An exposed β-strand offers a binder a row of backbone hydrogen bonds, but water can make those too. The chemical problem is to pair with such strands while fitting side chains to the greasy and charged patches beside them. Here the strands belong to the organic solvent tolerance-like N-terminal domain-containing protein of Flavobacterium cyanobacteriorum, and the partner is a 75-residue minibinder.

Target sequence: MLASGFNSYSQTTSTITTENASIQGDYYTAEAGKMVYDQDNKITELTGDVYFVTNAIEINDADKVVFNEETKEITAHGNFTWRMRIPIEVVDTNGAKTRSMMRYKLGDDKAYLE

Starting binder: QRYVAPPGSWLDITVDDDGVTIREVPASDVPDDDYEYLYNRYSPANLLFSSPGLRIYLNKDFEERRRRRRARRAQ

Modelled complex:
């Protein structure tokens, strides 16, 4: 049987959900096992082995990444690898703990571990 | 506490069940194809949603692309 993902894509008036997503944004590209896009708030939530790339950062194998188009803020949650590719300072405010969140706003000179 | 990579290197930050690990990685060790967003690899036939500044595609190659990225990082 040939079926287009067995309900892998859905849309309500404010939300778009898909599995096995590739995303092309103005400032990034991403791939994820699942994506939920909130059109009203312009927030993209990615889960399932997330890959998220900008000119300054690369996130690999993340459990969850959230991007807010309005604030330009990126967060990574759960397990992940985060690569800083320019001299952006990483500030550890929570002291090397498991499940620390990584937070970065596009264009800033600092990223945070919280 | 603050961390900054020296010129020519990148910081890799891994968060897992064991905690947080920060490593410096020479930029020369990173394959060029980590910048695949510079190439238009998404078929219009897979386009699910489009608005100004945002296109969402079905990724039929998700598992293969993930495996490739992981293999490159393990080297």
């Amino acid at each position: 049987m040939l079926a287009s993902g067995f309900n892998s894509y859905s849309q309500t008036t404010s939300t778009i959900t898909t599995e096995n997503a590739s995303i092309q944004g103005d400032y990034y590209t991403a791939e994820a096992g699942k994506m939920v896009y909130d059109q009203d708030n312009k927030i993209t939530e990615l889960t399932g082995d997330v890959y998220f790339v900008t000119n300054a950062i690369e996130i690999n194998d993340a459990d969850k990444v959230v991007f807010n188009e309005e604030t330009k803020e990126i967060t990574a949650h759960g397990n992940f690898t985060w690569r800083m590719r320019i001299p952006i300072e990483v500030v550890d405010t929570n002291g090397a703990k498991t499940r620390s969140m990584m937070r970065y706003k596009l264009g800033d000179d600092k990223a945070y571990l919280e | 506490q603050r961390y900054v990579a020296p010129p020519g290197s990148w910081l890799d930050i891994t968060v897992d069940d064991d905690g947080v690990t920060i490593r410096e990685v020479p930029a020369s060790d990173v394959p060029d194809d980590d910048y695949e967003y510079l190439y238009n690899r998404y078929s219009p036939a897979n386009l699910l949603f489009s608005s100004p500044g945002l296109r969402i595609y079905l990724n039929k190659d998700f598992e293969e692309r993930r495996r490739r990225r992981r293999a490159r990082r393990a080297q």

Every structure and every shift in binding here comes from computation, not experiment.

The starting binder pairs its first two strands with the target around V90 and W82, and its fifth with target S22 to Q24. Its second helix lays arginines against target E31, D49 and D61. Each mutant is made from, and compared with, the reference, meaning the best design so far. Substitutions are always in the binder.

R55Q leaves the predicted hold on the target tighter than in the starting design. In the fifth strand, arginine pairs backbones with target Q24 and rests against it, while glutamine keeps only the pairing. Elsewhere, binder L11 and V20 pick up target V90 and K97, so the benefit may be indirect. This mutant becomes the reference.

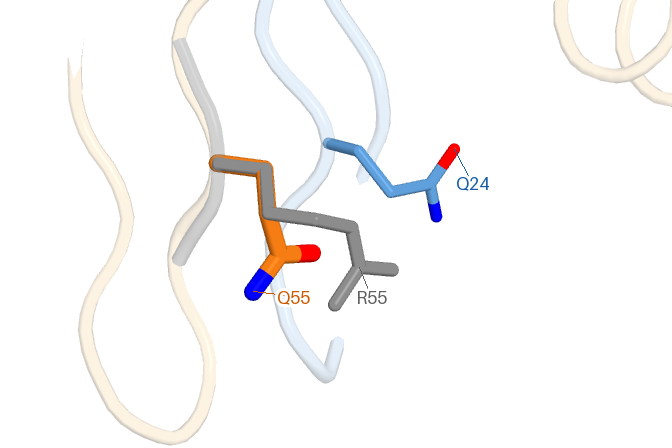
R55Q beside target Q24, with the old side chain in gray, the new one in orange and target residues in blue. The close-ups each come from a single predicted structure, whose polar contacts are dashed; the text counts only contacts that most of the models share.

The W10Y+S51R mutant, set against the reference, is a stronger binder in the model. In the second strand, tyrosine keeps tryptophan's contacts with target R83 and R85 but loses M84 and a hydrogen bond to the R85 backbone. In the fourth, arginine replaces an idle serine, hydrogen bonding to target Y37 and forming a salt bridge with E69. That longer reach is a plausible cause, though neither substitution is tested alone. Both are carried forward.

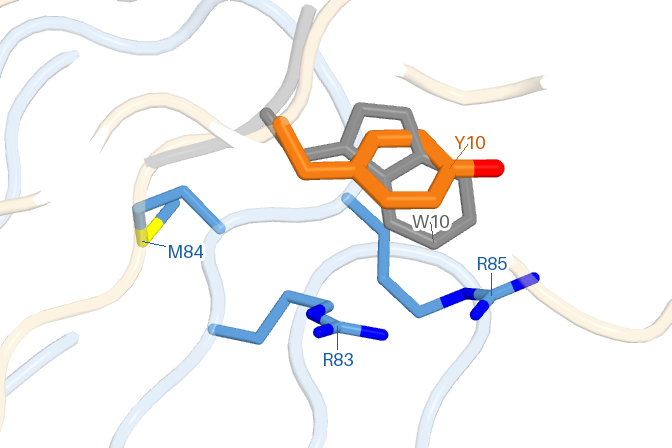
W10Y with target R83, M84 and R85.

By the model's reckoning, I13N+V20F+Y39F is a far weaker binder than the reference. No reliable complex emerges, so only the old contacts offer clues. Binder I13, in the second strand, nestles among target W82, V90, M102 and L113, while binder V20 and Y39 only graze the surface. A polar amide probably suits that greasy pocket poorly, although a bulky ring at position 20 could also interfere.

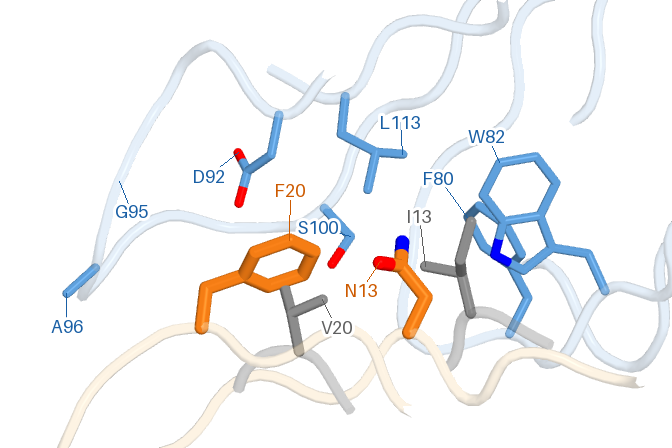
I13N and V20F, with target residues including F80, W82, A96 and L113.

Swapped into the reference, Y39G does not appreciably alter predicted binding. This loop tyrosine only brushes target Q24, and glycine makes no lasting contact, so the ring appears dispensable. The reference stays, as it does after any tie.

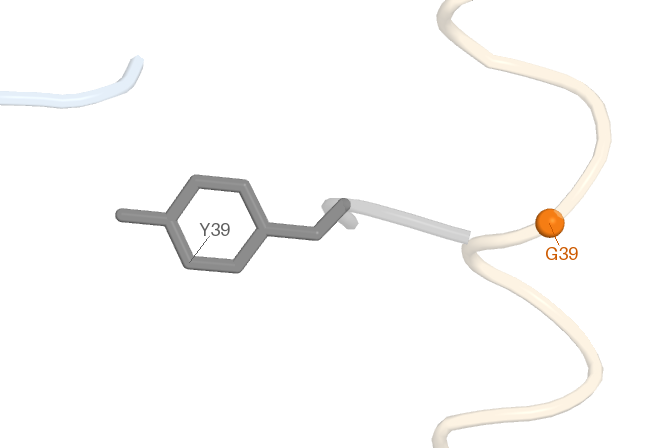
Y39G, with the old binder laid onto the new pose and no target residue near enough to draw.

After Y35H+R51H, computed binding deteriorates. In the first helix, tyrosine lies against target V53 and hydrogen bonds to the T54 backbone, and histidine does neither. At position 51, histidine keeps the hydrogen bond to target Y37 but, being shorter and mostly neutral, lacks the E69 salt bridge. Either loss could matter.

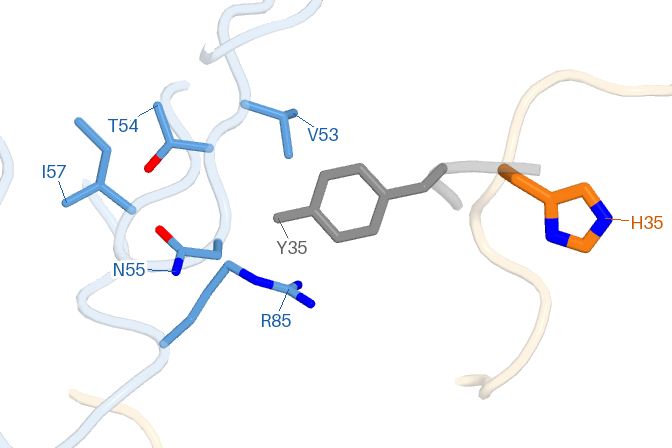
Y35H with target V53, T54, N55, I57 and R85.

Y3N+I13S+R51E is predicted to weaken binding severely, and the mutant cannot be placed with confidence. Binder Y3 pairs with target V90 through its backbone, which asparagine could in principle preserve. The others look more damaging: serine would leave the hydrophobic pocket underfilled, and glutamate would put a negative charge near target E69.

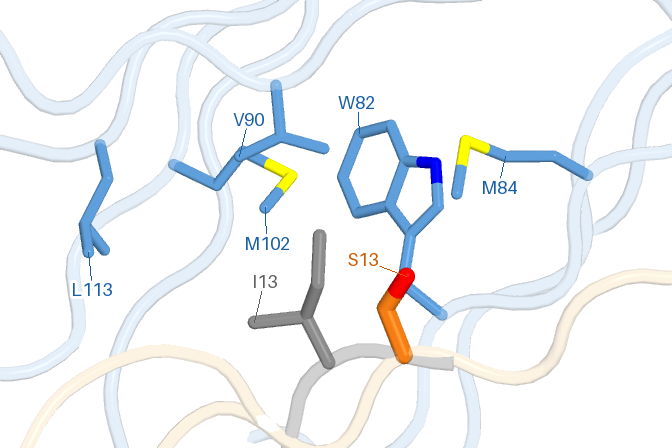
I13S with target W82, M84, V90, M102 and L113.

R2K leaves the modelled hold on the target about as it was. In the first strand, arginine touches target E89 and V91 and forms a salt bridge with E89, but also sits near the positive target K110. Lysine keeps only the packing against E89, so a lost attraction and a lost repulsion may cancel.

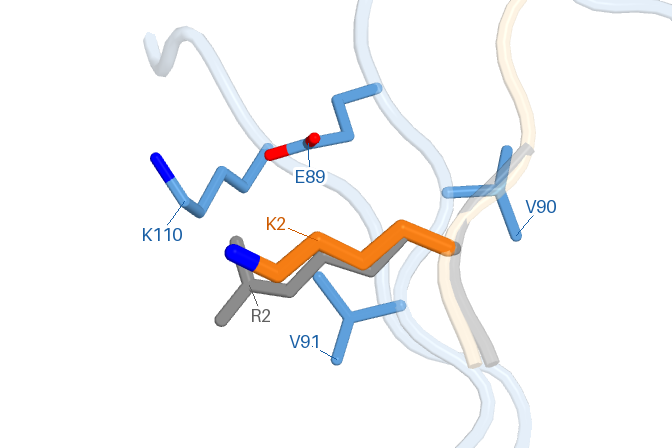
R2K with target E89, V90, V91 and K110.

Set against the reference, Y39V+Y42V+R70N is predicted to be a roughly equivalent binder. Position 39 stays peripheral. At loop position 42, valine gives up tyrosine's close fit against target S22 and Q24 and its hydrogen bond to the I23 backbone. In the second helix, asparagine trades salt bridges with target D49 and D61 for hydrogen bonds to N60 and D61, perhaps a partial compensation.

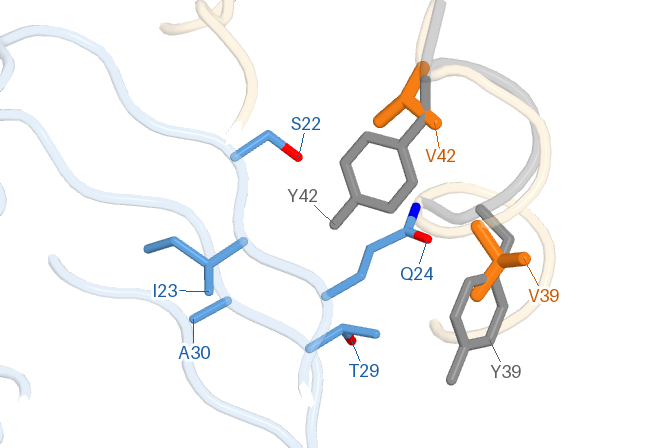
Y42V and Y39V with target S22, I23, Q24, T29 and A30.

By the model's reckoning, Y35E+Y39F+R65F binds about as well as the reference. Positions 35 and 39 lose their contacts, and phenylalanine at 65 merely skims target E31, where arginine makes a salt bridge. This tolerance suggests that R51H was the costlier half of Y35H+R51H, and that Y39F was not behind the earlier collapse.

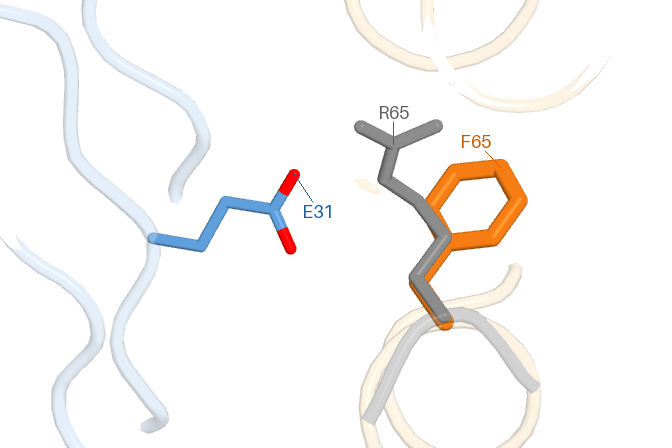
R65F beside target E31.

Placed in the reference, Q1K makes little difference to computed binding. Both residues hold target D92 through a backbone hydrogen bond, and the added positive charge finds no salt bridge with that aspartate.

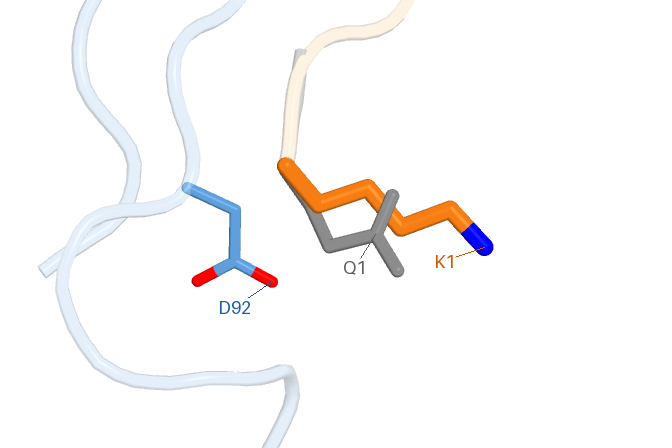
Q1K beside target D92.

Predicted binding after V15Q+D16N+L38V deteriorates sharply. In the second strand, glutamine keeps valine's pairing and packing with target F80 and adds a hydrogen bond to W82, but nearby binder I13 loses target V90 and M102. Position 16 grazes target N79 either way. In the first helix, the shorter valine loses leucine's contacts with target E31 and Y51. Lost packing in either region may outweigh the new hydrogen bond.

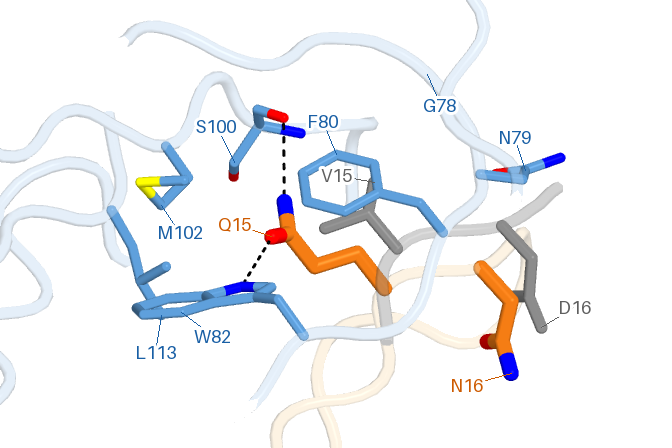
V15Q and D16N, with target residues including N79, F80, W82 and M102.

Q1H has essentially no effect on modelled binding. Histidine makes the same backbone bond to target D92 as glutamine and lysine, which suggests that the side chain matters little here.

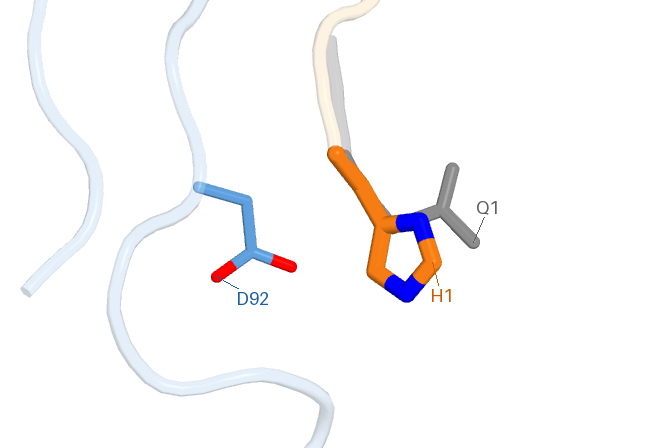
Q1H beside target D92.

D12Q+Q55N+R69I leaves the predicted hold looser than that of the reference. In the second strand, glutamine still lies against target R83 but lacks aspartate's salt bridge. In the second helix, isoleucine gives up arginine's salt bridge with target E31 and its contact with Y51. Asparagine at 55 keeps the pairing with target Q24 and adds a hydrogen bond. The lost charge pairs are the likeliest cause, though their effects cannot be separated.

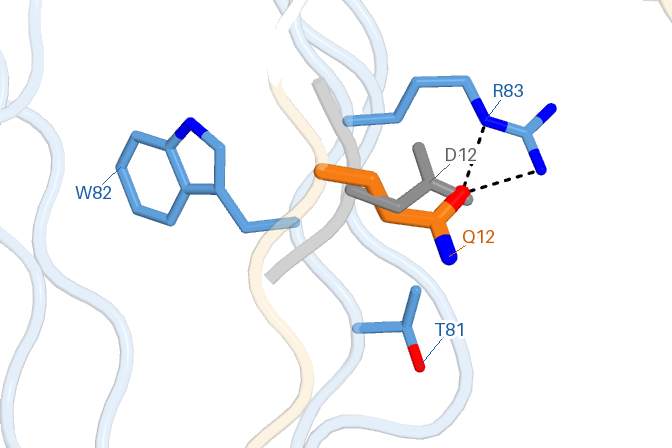
D12Q with target T81, W82 and R83.

The V4R+D32P+R66A mutant, set against the reference, is expected to be a stronger binder. At loop position 4, valine touches target P87 and E89, whereas arginine stays against E89 and hydrogen bonds to the P87 backbone. Position 32 has no steady contact before or after, though proline may stiffen its loop. Alanine at 66 surrenders a salt bridge with target D49, which binder F62 now touches. No one substitution can take the credit, and all three enter the reference.

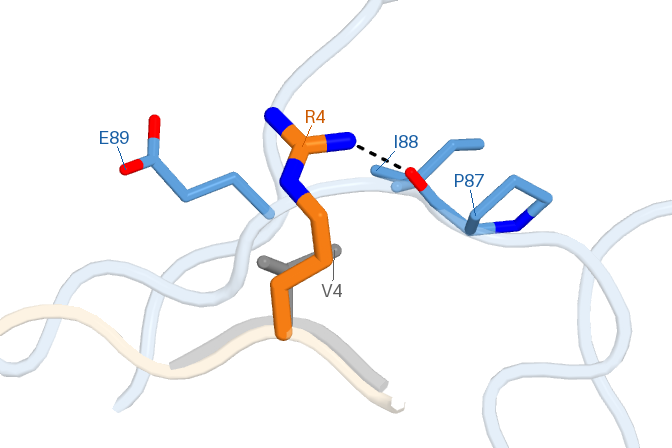
V4R with target P87, I88 and E89.

The model rates A45R+F49Y+N59D about as good a binder as this new reference. Loop position 45 stays out of contact. In the fourth strand, tyrosine keeps phenylalanine's contact with target I16 and adds Y37 and Q39. Aspartate at loop position 59 retains bonds to target N20 and S22, but replaces a hydrogen bond to E31 with a like-charge encounter. The gain and the penalty may offset each other.

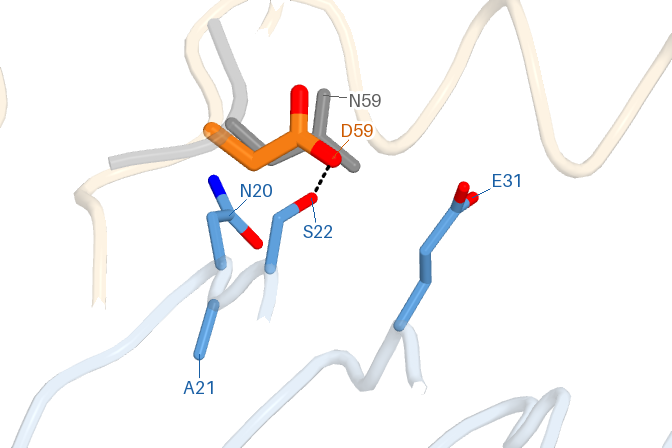
N59D with target N20, A21, S22 and E31.

Swapped into the reference, Y10W+I56L+Y57R greatly impairs predicted binding. Tryptophan regains its hydrogen bond to the target R85 backbone. In the fifth strand, leucine keeps isoleucine's contact with target M35 but shifts from I23 to T18 and A21, while arginine preserves the backbone pairing with S22. Binder R41 also loses its salt bridge with target E31. Leucine favors strands less than isoleucine does and may seat this one differently, but the contacts do not fully explain so large a drop.

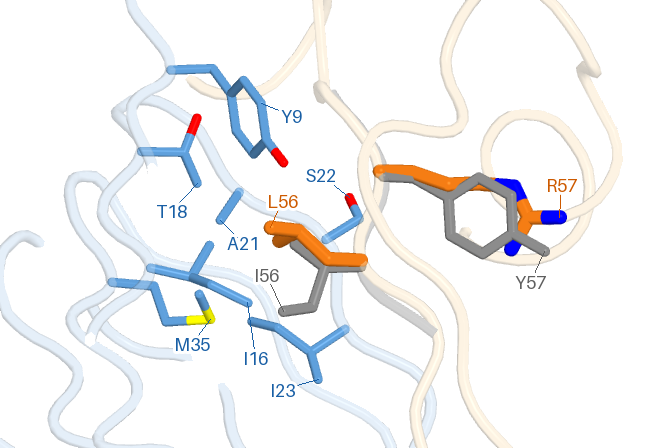
I56L and Y57R, with target residues including T18, A21, S22, I23 and M35.

After I13V+T14I, computed binding remains comparable. Valine keeps the backbone bond to target W82 and the packing against M102 and L113, though it no longer reaches V90. Next door, isoleucine loses threonine's hydrogen bond to target T81. The pocket seems to accept a smaller residue that is still hydrophobic and β-branched.

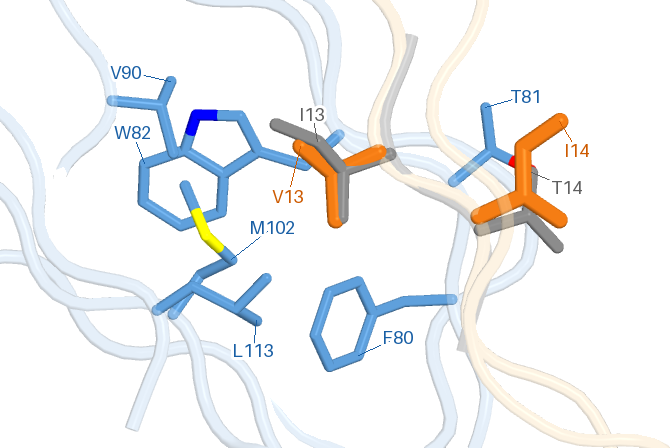
I13V and T14I with target F80, T81, W82, V90, M102 and L113.

The best design overall is V4R+W10Y+D32P+S51R+R55Q+R66A. It is predicted to bind far better than the start, with a confidently modelled interface.

Final binder: QRYRAPPGSYLDITVDDDGVTIREVPASDVPPDDYEYLYNRYSPANLLFSRPGLQIYLNKDFEERARRRRARRAQ

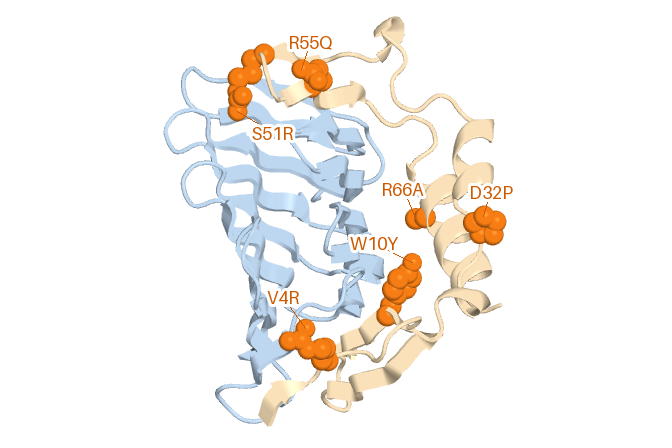
The final complex, with the target in pale blue, the binder in pale orange and side chains that differ from the start as orange spheres.

The predictions favor a binder that pairs backbones at both ends of the site: positions 1, 3, 11, 13 and 15 with target D92, V90, M84, W82 and F80, and positions 53, 55, 57 and 59 with target D26, Q24, S22 and N20. Along those strands they favor hydrophobic, β-branched side chains, namely isoleucine or valine at 13, valine at 15 and isoleucine at 56, although that evidence comes from combined substitutions. Glutamine in place of arginine at 55 is the only gain shown in isolation.

Around this core, the favored binder has arginines at 4, 51 and 69, reaching the target's P87 backbone, E69 and E31 respectively, and aspartate at 12 facing target R83. Binder positions 1 and 39 are permissive, and the salt bridges from 65, 66 and 70 appear negotiable. The models argue against polar residues at 13 or 15, against changing 56 and 57 together to leucine and arginine, and against stripping the matched charges from 12, 51 and 69.